Side-chain swaps in a nanobody directed at a bacterial Tim44-like domain

The binder covers a patch of β-strands, with the adjoining loops and part of a helix, on a bacterial Tim44-like domain-containing protein. This surface offers aromatic and aliphatic side chains, exposed backbone and a basic loop edge. The binder is a 120-residue nanobody (VHH). All structures and binding outcomes described here are computed, and none has been measured.

Target sequence: MRKRALELARSWERELMDLRNQGRRNCIENIALRNTEITEACTEQSQDYITVHVEANLEDFTIDEKSGITVAGSKSDLVDFEEFWTFSRPVGPNRWKLTAVQQP

Starting binder sequence: EVQLVESGGGLVQPGGSLRLSCAASGFTIINYIMAWFRQAPGKEREFVAESVLAALESYGASVVGRFTMSRDDSKNTVYLQMNSLRAEDTAVYYCAANNNYWDSDEFDYWGQGTLVTVSS

Modelled complex:
Amino acid sequence: MRKRALELARSWERELMDLRNQGRRNCIENIALRNTEITEACTEQSQDYITVHVEANLEDFTIDEKSGITVAGSKSDLVDFEEFWTFSRPVGPNRWKLTAVQQP
Amino acid sequence: EVQLVESGGGLVQPGGSLRLSCAASGFTIINYIMAWFRQAPGKEREFVAESVLAALESYGASVVGRFTMSRDDSKNTVYLQMNSLRAEDTAVYYCAANNNYWDSDEFDYWGQGTLVTVSS
């Protein structure tokens, strides 16, 4: 699980770097959560893990930062998404950290 | 323009209760990790509570079992219910927001704070 989270973070960094090099920014806005449901919870080796099933509608678009013009996606058409987000923390009064995101 | 505005602080006796509010404008809290921090005079700022996806909460060791954080997405507001207050809870309480779930240790937006004094 920890290796997977790092791999996902590296992938996102490349995508974000590519957009920055083009003078563009991906925007995720107007998230309307339809459901957040805990689907798994466990404790292993002094780490708590909780997986949340996230269903939402949102705007997913890319803008040219100089002009503000939408160059990919649409502000007017909502995108449905469904994902599983896994949070972990050391056992105890510790904060949750996102460590994995998985598609259905 | 992003703003977080705390309210509900005041003077309360030990064993009493207060409810703090943090109203957000310029963004929707549903997209954010929302948190409460506090700072007493001469002390470092201390984590109090967080709310993630309206599904996960965590609390600092000094307040767990006594404080409860909640969200009202329709009012774009978070709350901190503080029960069984102690003198050690005297501090300025700050609301904070962060939308980078991969780096949850840094908060981008902070309120001005609301003072809670617990004293006889």
């Amino acid at each position: 699980m920890r290796k997977r989270a790092l791999e996902l973070a590296r992938s996102w960094e490349r995508e974000l770097m590519d957009l920055r090099n083009q003078g563009r920014r991906n925007c995720i806005e107007n998230i309307a959560l339809r459901n957040t449901e805990i689907t798994e919870a466990c404790t292993e080796q002094s780490q708590d893990y909780i997986t949340v099933h996230v269903e939402a509608n949102l705007e997913d678009f890319t803008i040219d930062e100089k002009s503000g013009i939408t160059v990919a996606g649409s502000k007017s058409d909502l995108v449905d998404f469904e994902e599983f987000w896994t949070f972990s923390r050391p056992v105890g009064p510790n904060r949750w950290k996102l460590t994995a995101v998985q598609q259905p | 323009e992003v703003q977080l505005v705390e309210s509900g602080g005041g003077l309360v006796q030990p064993g009493g209760s207060l409810r703090l509010s943090c109203a957000a404008s310029g963004f929707t809290i549903i997209n954010y990790i929302m948190a409460w921090f506090r700072q007493a005079p001469g002390k470092e700022r201390e984590f109090v509570a967080e709310s993630v996806l309206a599904a996960l909460e965590s609390y600092g060791a000094s307040v767990v079992g006594r404080f409860t954080m909640s969200r009202d997405d329709s009012k774009n507001t978070v709350y901190l219910q503080m029960n069984s207050l102690r003198a050690e809870d005297t501090a300025v309480y700050y609301c904070a927001a962060n939308n980078n779930y991969w780096d949850s240790d840094e908060f981008d937006y902070w309120g001005q704070g609301t003072l809670v004094t617990v004293s006889s």

Residues are numbered sequentially along each chain, not by an antibody scheme. Swapped residues always belong to the binder, and the residues they touch belong to the target. Each trial is compared with the parent, the best design so far, which is initially the starting binder.

Trial 1. Ser58 to Tyr in CDR2 is paired with Ser104 to Phe in CDR3. Ser58 grazes target Arg89 and the Asn94 to Trp96 segment, while the backbone of Ser104 hydrogen-bonds to Arg95. With these swaps, the binder is expected to bind much less tightly. No reliable pose emerges. Large rings replacing small serines may crowd this target loop, though either swap could be responsible.

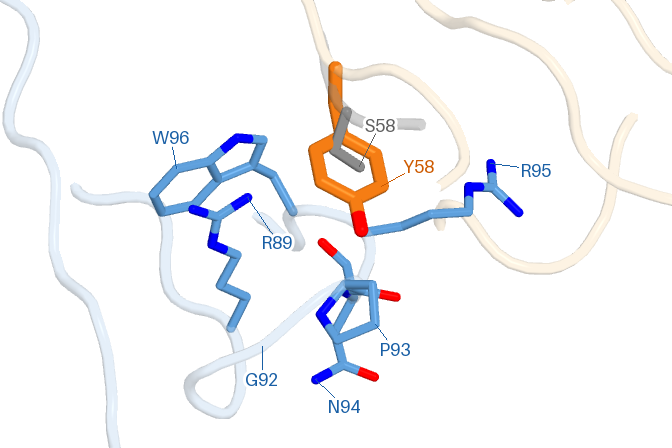
Ser58 to Tyr near target Arg89 and Gly92 to Trp96, with the old side chain gray, the new one orange and target residues blue. Dashes in these pictures mark polar contacts in a single prediction; the discussion ignores those that don't recur across predictions.

Trial 2. Leu53 to Phe and Ser58 to Thr both alter CDR2. Leu53 rests against target Val52, Trp85 and Phe87 and hydrogen-bonds through its backbone to Thr36; Ser58 only brushes the target. The predicted effect is to reduce binding sharply. The complex cannot be placed with confidence. Phenylalanine keeps the nonpolar character of leucine, so its size and rigidity may be at fault, but the threonine is not excluded.

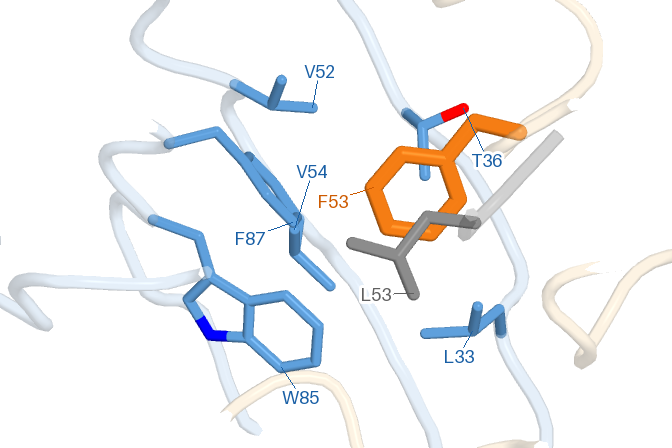
Leu53 to Phe with target Leu33, Thr36, Val52, Val54, Trp85 and Phe87.

Trial 3. Leu56 to Pro accompanies Ser58 to Tyr. Leu56 lies in a hydrophobic cluster of target Ile50, Val52, Phe87 and Trp96, and Ser58 sits at the margin. In brief, the prediction is far worse. No dependable pose is found. Proline shortens the side chain and constrains the backbone, plausibly distorting CDR2, although Tyr58 also features in the decline of trial 1.

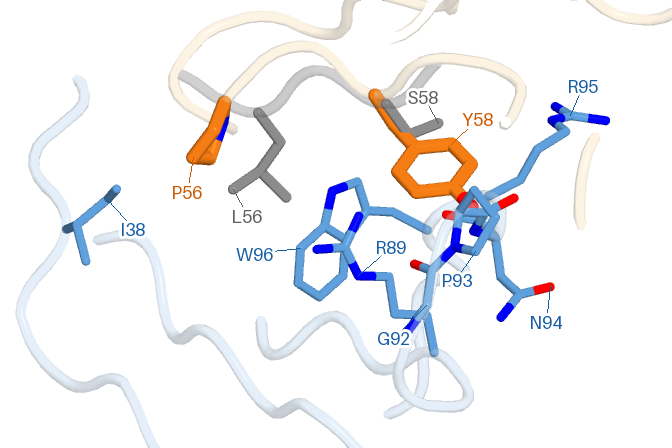
Ser58 to Tyr and Leu56 to Pro, laid onto the parent's pose, with target Ile38, Arg89 and Gly92 to Trp96.

Trial 4. Glu50 to Asp and Leu53 to Gly shorten two CDR2 residues. Glu50 lies along target Arg95, forms a salt bridge with it and hydrogen-bonds to the Trp96 backbone; Leu53 covers Val52, Trp85 and Phe87. The computed consequence is that binding worsens greatly. The pose is left uncertain. Aspartate keeps the charge but may not reach both partners, and glycine offers no side chain to bury.

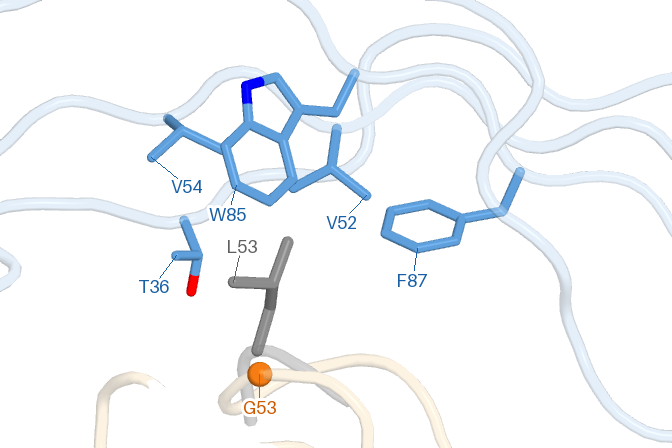
Leu53 to Gly, laid onto the parent's pose, with target Thr36, Val52, Val54, Trp85 and Phe87.

Trial 5. Tyr59 to Asp in CDR2 joins Tyr101 to Met in CDR3. Tyr59 skims target Pro93, whereas Tyr101 sits against Trp85, Phe87 and Leu98. This variant is predicted to engage the target less strongly than the parent. It has no well-defined pose. Flexible methionine may be a poor substitute for a flat ring among aromatic neighbours, but the new charge at 59 could also contribute.

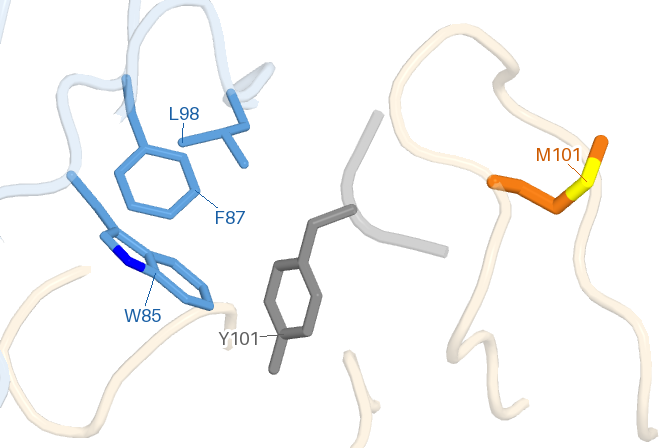
Tyr101 to Met, laid onto the parent's pose, with target Trp85, Phe87 and Leu98.

Trial 6. Glu57 to Leu in CDR2 is combined with Tyr101 to Phe. The Glu57 backbone hydrogen-bonds to target Trp96, and Tyr101 meets Trp85, Phe87 and Leu98. With this pair, the binder is expected to bind less tightly. Phe101 keeps the tyrosine's partners, but Leu57 only grazes Arg89 and Trp96, without the hydrogen bond. Binder Ala55 moves from target Val52 to Ile38, and binder Trp102 leaves Ala100. A small displacement of CDR2 may underlie the loss.

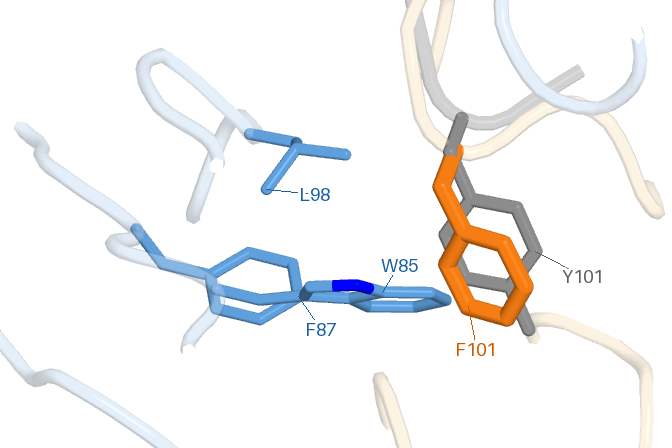
Tyr101 to Phe with target Trp85, Phe87 and Leu98.

Trial 7. Glu50 to Asp is paired with Leu53 to His. Glu50 holds target Arg95 and the Trp96 backbone, while Leu53 lies on the hydrophobic face of the strands. The modelled effect is a steep drop in binding. No credible pose results. A polar imidazole probably suits that face poorly, but Asp50 is shared with trial 4 and could account for both outcomes.

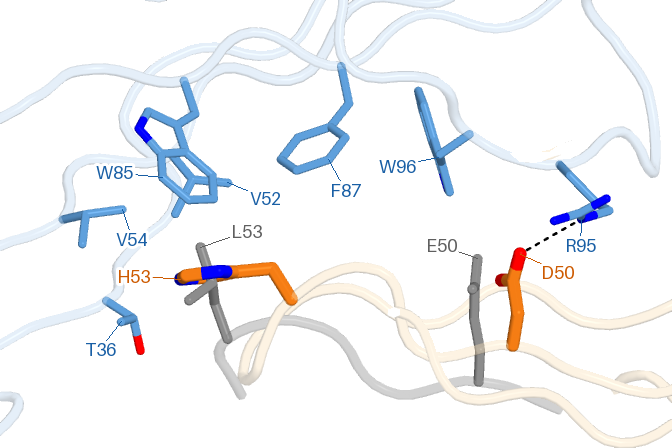
Leu53 to His and Glu50 to Asp with target Thr36, Val52, Val54, Trp85, Phe87, Arg95 and Trp96.

Trial 8. Tyr101 to Asp and Asp105 to Gln both fall in CDR3. Tyr101 covers target Trp85, Phe87 and Leu98, and Asp105 forms salt bridges with Arg95 and Lys97. In a word, the prediction is worse. The binder shifts, Asp101 finds no lasting partner, and Gln105 hydrogen-bonds to Arg95 in place of the salt bridges. Binder Trp102 trades target Thr99 and Ala100 for Phe87. Lost aromatic burial and lost charge pairing are both plausible causes.

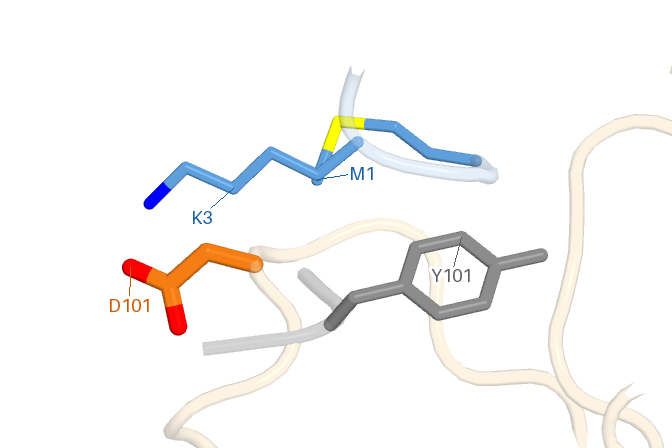
Tyr101 to Asp, with the parent laid onto the variant's pose, near target Met1 and Lys3.

Trial 9. Asn31 to Leu in CDR1 accompanies Tyr59 to Trp. Asn31 leans on target Ile31, and Tyr59 makes glancing contact with Pro93. The computed consequence is that binding roughly holds. Leu31 still meets Ile31, and Trp59 remains only lightly in touch with Pro93. Both positions seem peripheral enough that added hydrophobic surface goes largely unused.

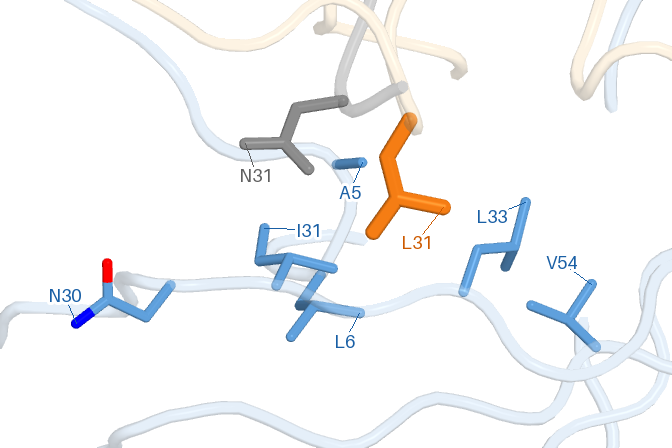
Asn31 to Leu with target Ala5, Leu6, Asn30, Ile31, Leu33 and Val54.

Trial 10. Tyr101 to Phe is made alone, removing the hydroxyl from the ring that contacts target Trp85, Phe87 and Leu98. This variant is predicted to engage the target about as strongly as the parent. Phe101 retains Trp85 and Leu98 but not Phe87, and binder Asp105 loses its salt bridge to Arg95. The hydroxyl appears dispensable, which points to Leu57, alone or in combination, as the liability in trial 6.

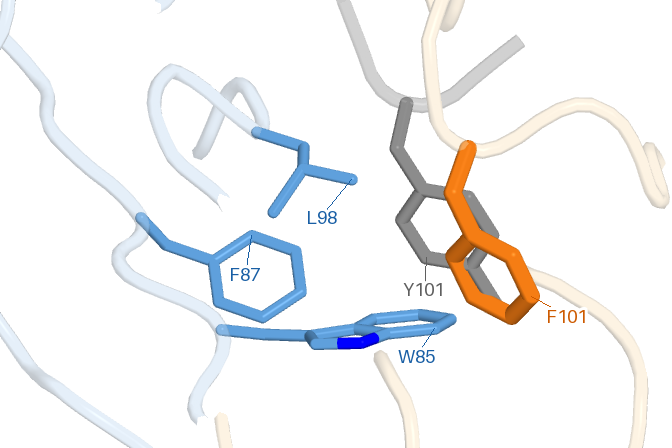
Tyr101 to Phe beside target Trp85, Phe87 and Leu98.

Trial 11. Ser104 to Tyr and Phe107 to Tyr both alter CDR3. Ser104 makes a backbone hydrogen bond to target Arg95, and Phe107 lies against the same arginine. With these swaps, the binder is expected to bind less tightly. Tyr104 keeps that bond, adds contact with Lys97 and Leu98, and hydrogen-bonds to the Leu98 backbone. However, Tyr107 only skims Arg95, and binder Glu50 loses its packing against Arg95 and its bond to Trp96. Contacts also rearrange around target Leu33. The loosened hold on Arg95 and Trp96 may outweigh the additions.

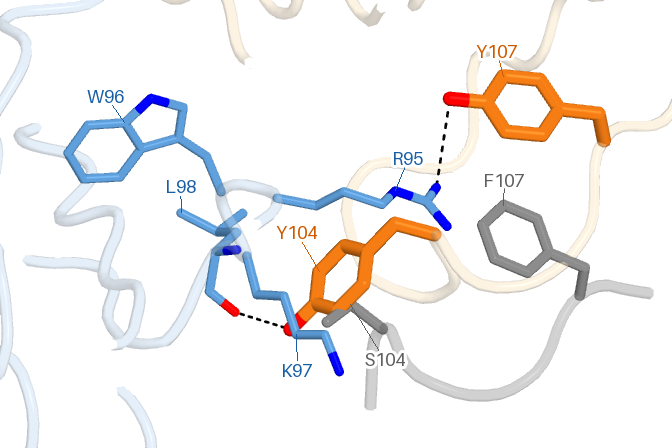
Ser104 to Tyr and Phe107 to Tyr with target Arg95, Trp96, Lys97 and Leu98.

Trial 12. Leu53 to Ile is made alone, at the residue that touches target Val52, Trp85 and Phe87 and bonds to Thr36. The predicted effect is to leave binding essentially as it was. Ile53 keeps only Val52, a contact that binder Ala55 loses. An aliphatic side chain of the same size is evidently tolerated, though the contacts do not explain why these losses cost so little.

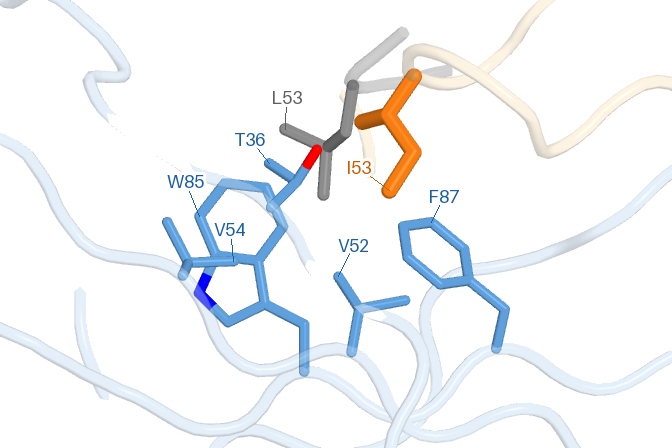
Leu53 to Ile with target Thr36, Val52, Val54, Trp85 and Phe87.

Trial 13. Asn31 to Arg is combined with Tyr101 to Trp. Asn31 touches target Ile31, and Tyr101 lies against Trp85, Phe87 and Leu98. Put briefly, the prediction is much worse. No trustworthy pose is obtained. The indole may be too large for its site, or arginine may sit badly beside nonpolar Ile31; the pair does not distinguish these explanations.

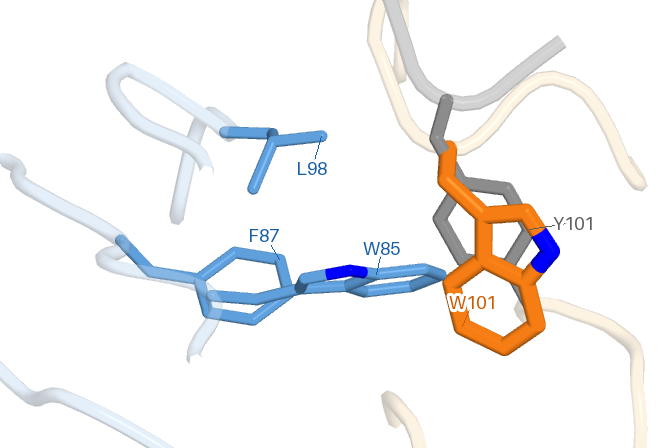
Tyr101 to Trp with target Trp85, Phe87 and Leu98.

Trial 14. Leu53 to Asn joins Trp102 to Ile in CDR3. Leu53 covers target Val52, Trp85 and Phe87, while Trp102 spans helical Trp12 and the stretch from Leu98 to Val101. The computed consequence is that binding worsens severely. The binder has no settled placement. Two hydrophobic contacts are probably weakened together, one by a polar amide and the other by removal of a broad ring.

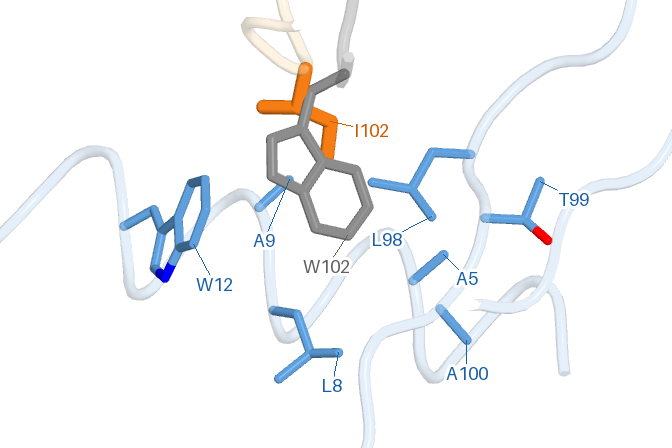
Trp102 to Ile, laid onto the parent's pose, with target Ala5, Leu8, Ala9, Trp12, Leu98, Thr99 and Ala100.

Trial 15. Leu53 to Phe is paired with Tyr101 to Asn. Both original residues contact target Trp85 and Phe87, one from CDR2 and one from CDR3. This variant is predicted to engage the target far less strongly than the parent. Its pose is unresolved. As in trial 2, Phe53 may be too bulky, while Asn101 would leave the aromatic patch poorly covered.

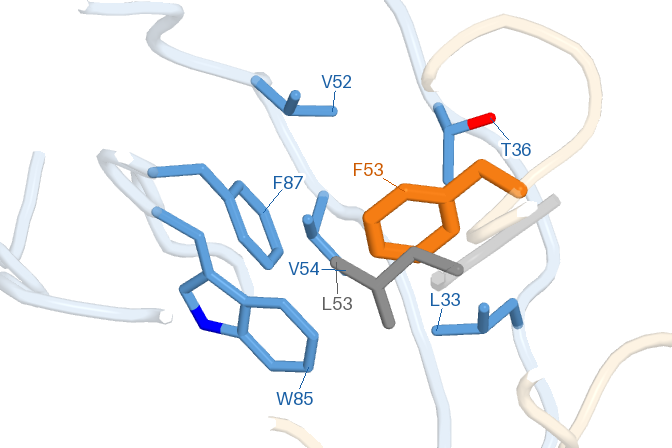
Leu53 to Phe beside target Leu33, Thr36, Val52, Val54, Trp85 and Phe87.

Trial 16. Asn98 to Thr changes a CDR3 residue that has no persistent contact with the target. With this swap, the binder is expected to bind more tightly, and the variant becomes the parent. Thr98 also stays clear of the target, and binder Asp105 loses its salt bridge to Arg95. The contacts do not explain the gain; the β-branched residue may help set the shape of the loop.

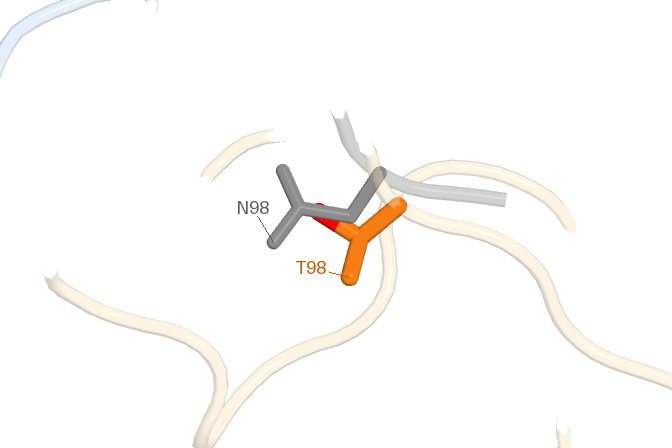
Asn98 to Thr, with no target residue close enough to be drawn.

Trial 17. Ile30 to Arg in CDR1 and Leu53 to Ile are added to the Thr98 parent. Ile30 rests on target Leu33; Leu53 here touches Trp85 and Phe87 and bonds through its backbone to Thr36. The modelled effect is to boost binding, and both swaps are carried forward. Arg30 and binder Asn31 now hydrogen-bond to the Leu33 backbone, Asn31 also meets Ala32, and Ile53 contacts target Val52. The binder's own Val52 gains Trp96, while its Tyr101 loses Leu98. Since Ile53 was neutral in trial 12, the CDR1 hydrogen bonds are a likely source of the gain, although Arg30 is not tested alone.

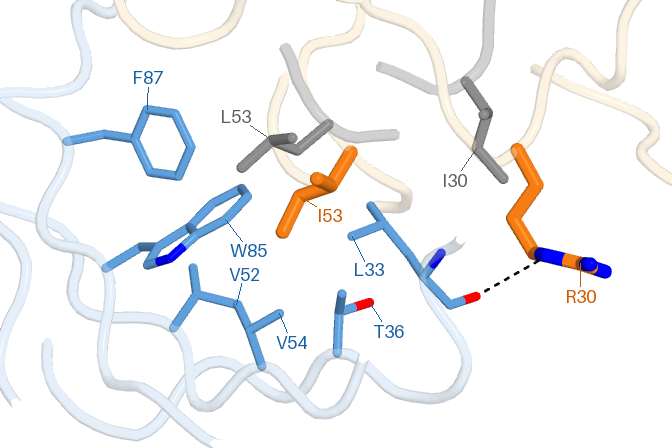
Leu53 to Ile and Ile30 to Arg with target Leu33, Thr36, Val52, Val54, Trp85 and Phe87.

Trial 18. Ile53 to Val accompanies Tyr101 to Thr. In the current parent, Ile53 touches target Val52, and Tyr101 meets Ile31, Trp85 and Phe87. In short, the prediction is far worse. The binder changes position: Val53 merely brushes Thr36 and Val52, and Thr101 grazes Met1 and Arg95. Binder Asn99 and Trp102 reach target Met1 and Arg4, respectively, and Asp105 switches from Lys97 to Arg95. The smaller side chains probably cannot anchor the loops on the hydrophobic face.

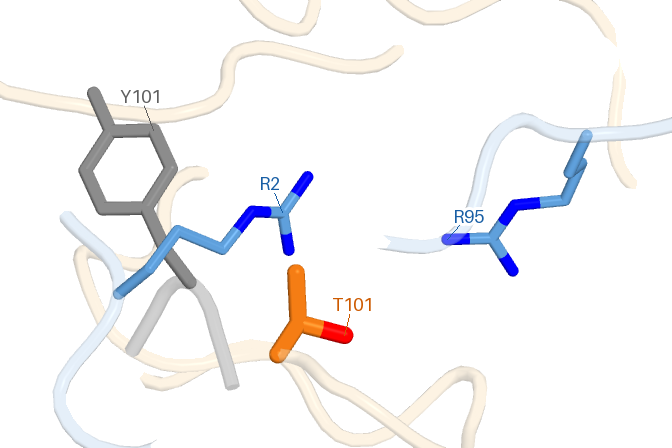
Tyr101 to Thr, with the parent laid onto the variant's pose, near target Arg2 and Arg95.

Trial 19. Ala55 to Gly in CDR2 is combined with Tyr101 to Phe. Ala55 lightly touches target Ile38, and Tyr101 lies against Ile31, Trp85 and Phe87. The computed consequence is that binding improves, and both swaps are kept. Gly55 stays marginal, Phe101 contacts Leu33 and Trp85, and binder Arg30 gains a hydrogen bond to the Arg34 backbone. Glycine may relax CDR2, or the ring may settle better in this parent. Phe101 was neutral in trial 10, and neither swap can be credited separately here.

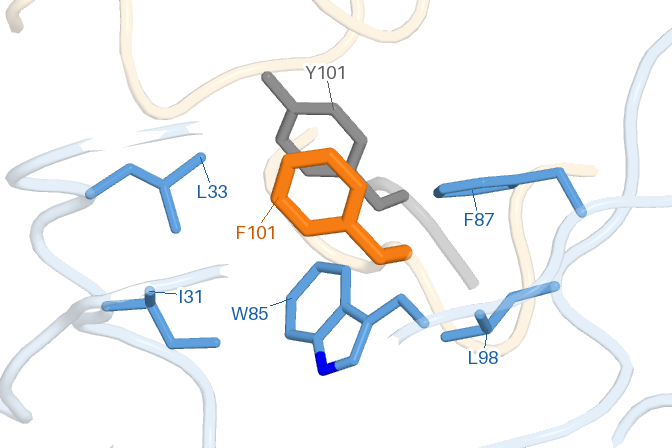
Tyr101 to Phe with target Ile31, Leu33, Trp85, Phe87 and Leu98.

The best design overall is that of trial 19, which differs from the start by Ile30 to Arg, Leu53 to Ile, Ala55 to Gly, Asn98 to Thr and Tyr101 to Phe. It is predicted to bind far better than the starting nanobody, with a confidently modelled interface.

Final binder sequence: EVQLVESGGGLVQPGGSLRLSCAASGFTIRNYIMAWFRQAPGKEREFVAESVIAGLESYGASVVGRFTMSRDDSKNTVYLQMNSLRAEDTAVYYCAATNNFWDSDEFDYWGQGTLVTVSS

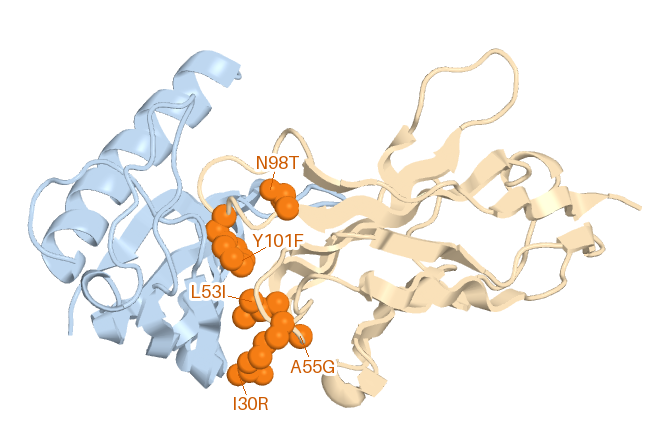
The whole final complex, with the target pale blue, the binder pale orange and the side chains that differ from the start as orange spheres.

For this target, the predictions favor hydrophobic cover of the strands, flanked by polar anchors. Binder Val52, Ile53 and Leu56 supply aliphatic contact with target Ile50, Val52, Phe87 and Trp96, and position 53 accepts leucine or isoleucine. Position 101 suits phenylalanine or tyrosine against target Trp85, while binder Trp102 spreads across Trp12, Ile28, Ile31 and Leu98. On one flank, binder Glu50 pairs with target Arg95, Phe47 and Phe107 lie against that arginine, Ser104 hydrogen-bonds to it, Glu57 bonds to Trp96, and Asp105 pairs with Lys97. On the other, binder Arg30 and Asn31 hydrogen-bond to the target backbone around Leu33. Threonine is favored at binder position 98 without touching the target, and glycine at 55 is part of the best combination.

The predictions disfavor designs with aromatic, polar or smaller residues at binder position 53, non-aromatic residues or tryptophan at 101, a shortened acid at 50, proline at 56, leucine at 57, isoleucine at 102, or bulky rings at 58 and 104. These cautions all come from paired swaps, so they are firmer for the combinations than for any single residue.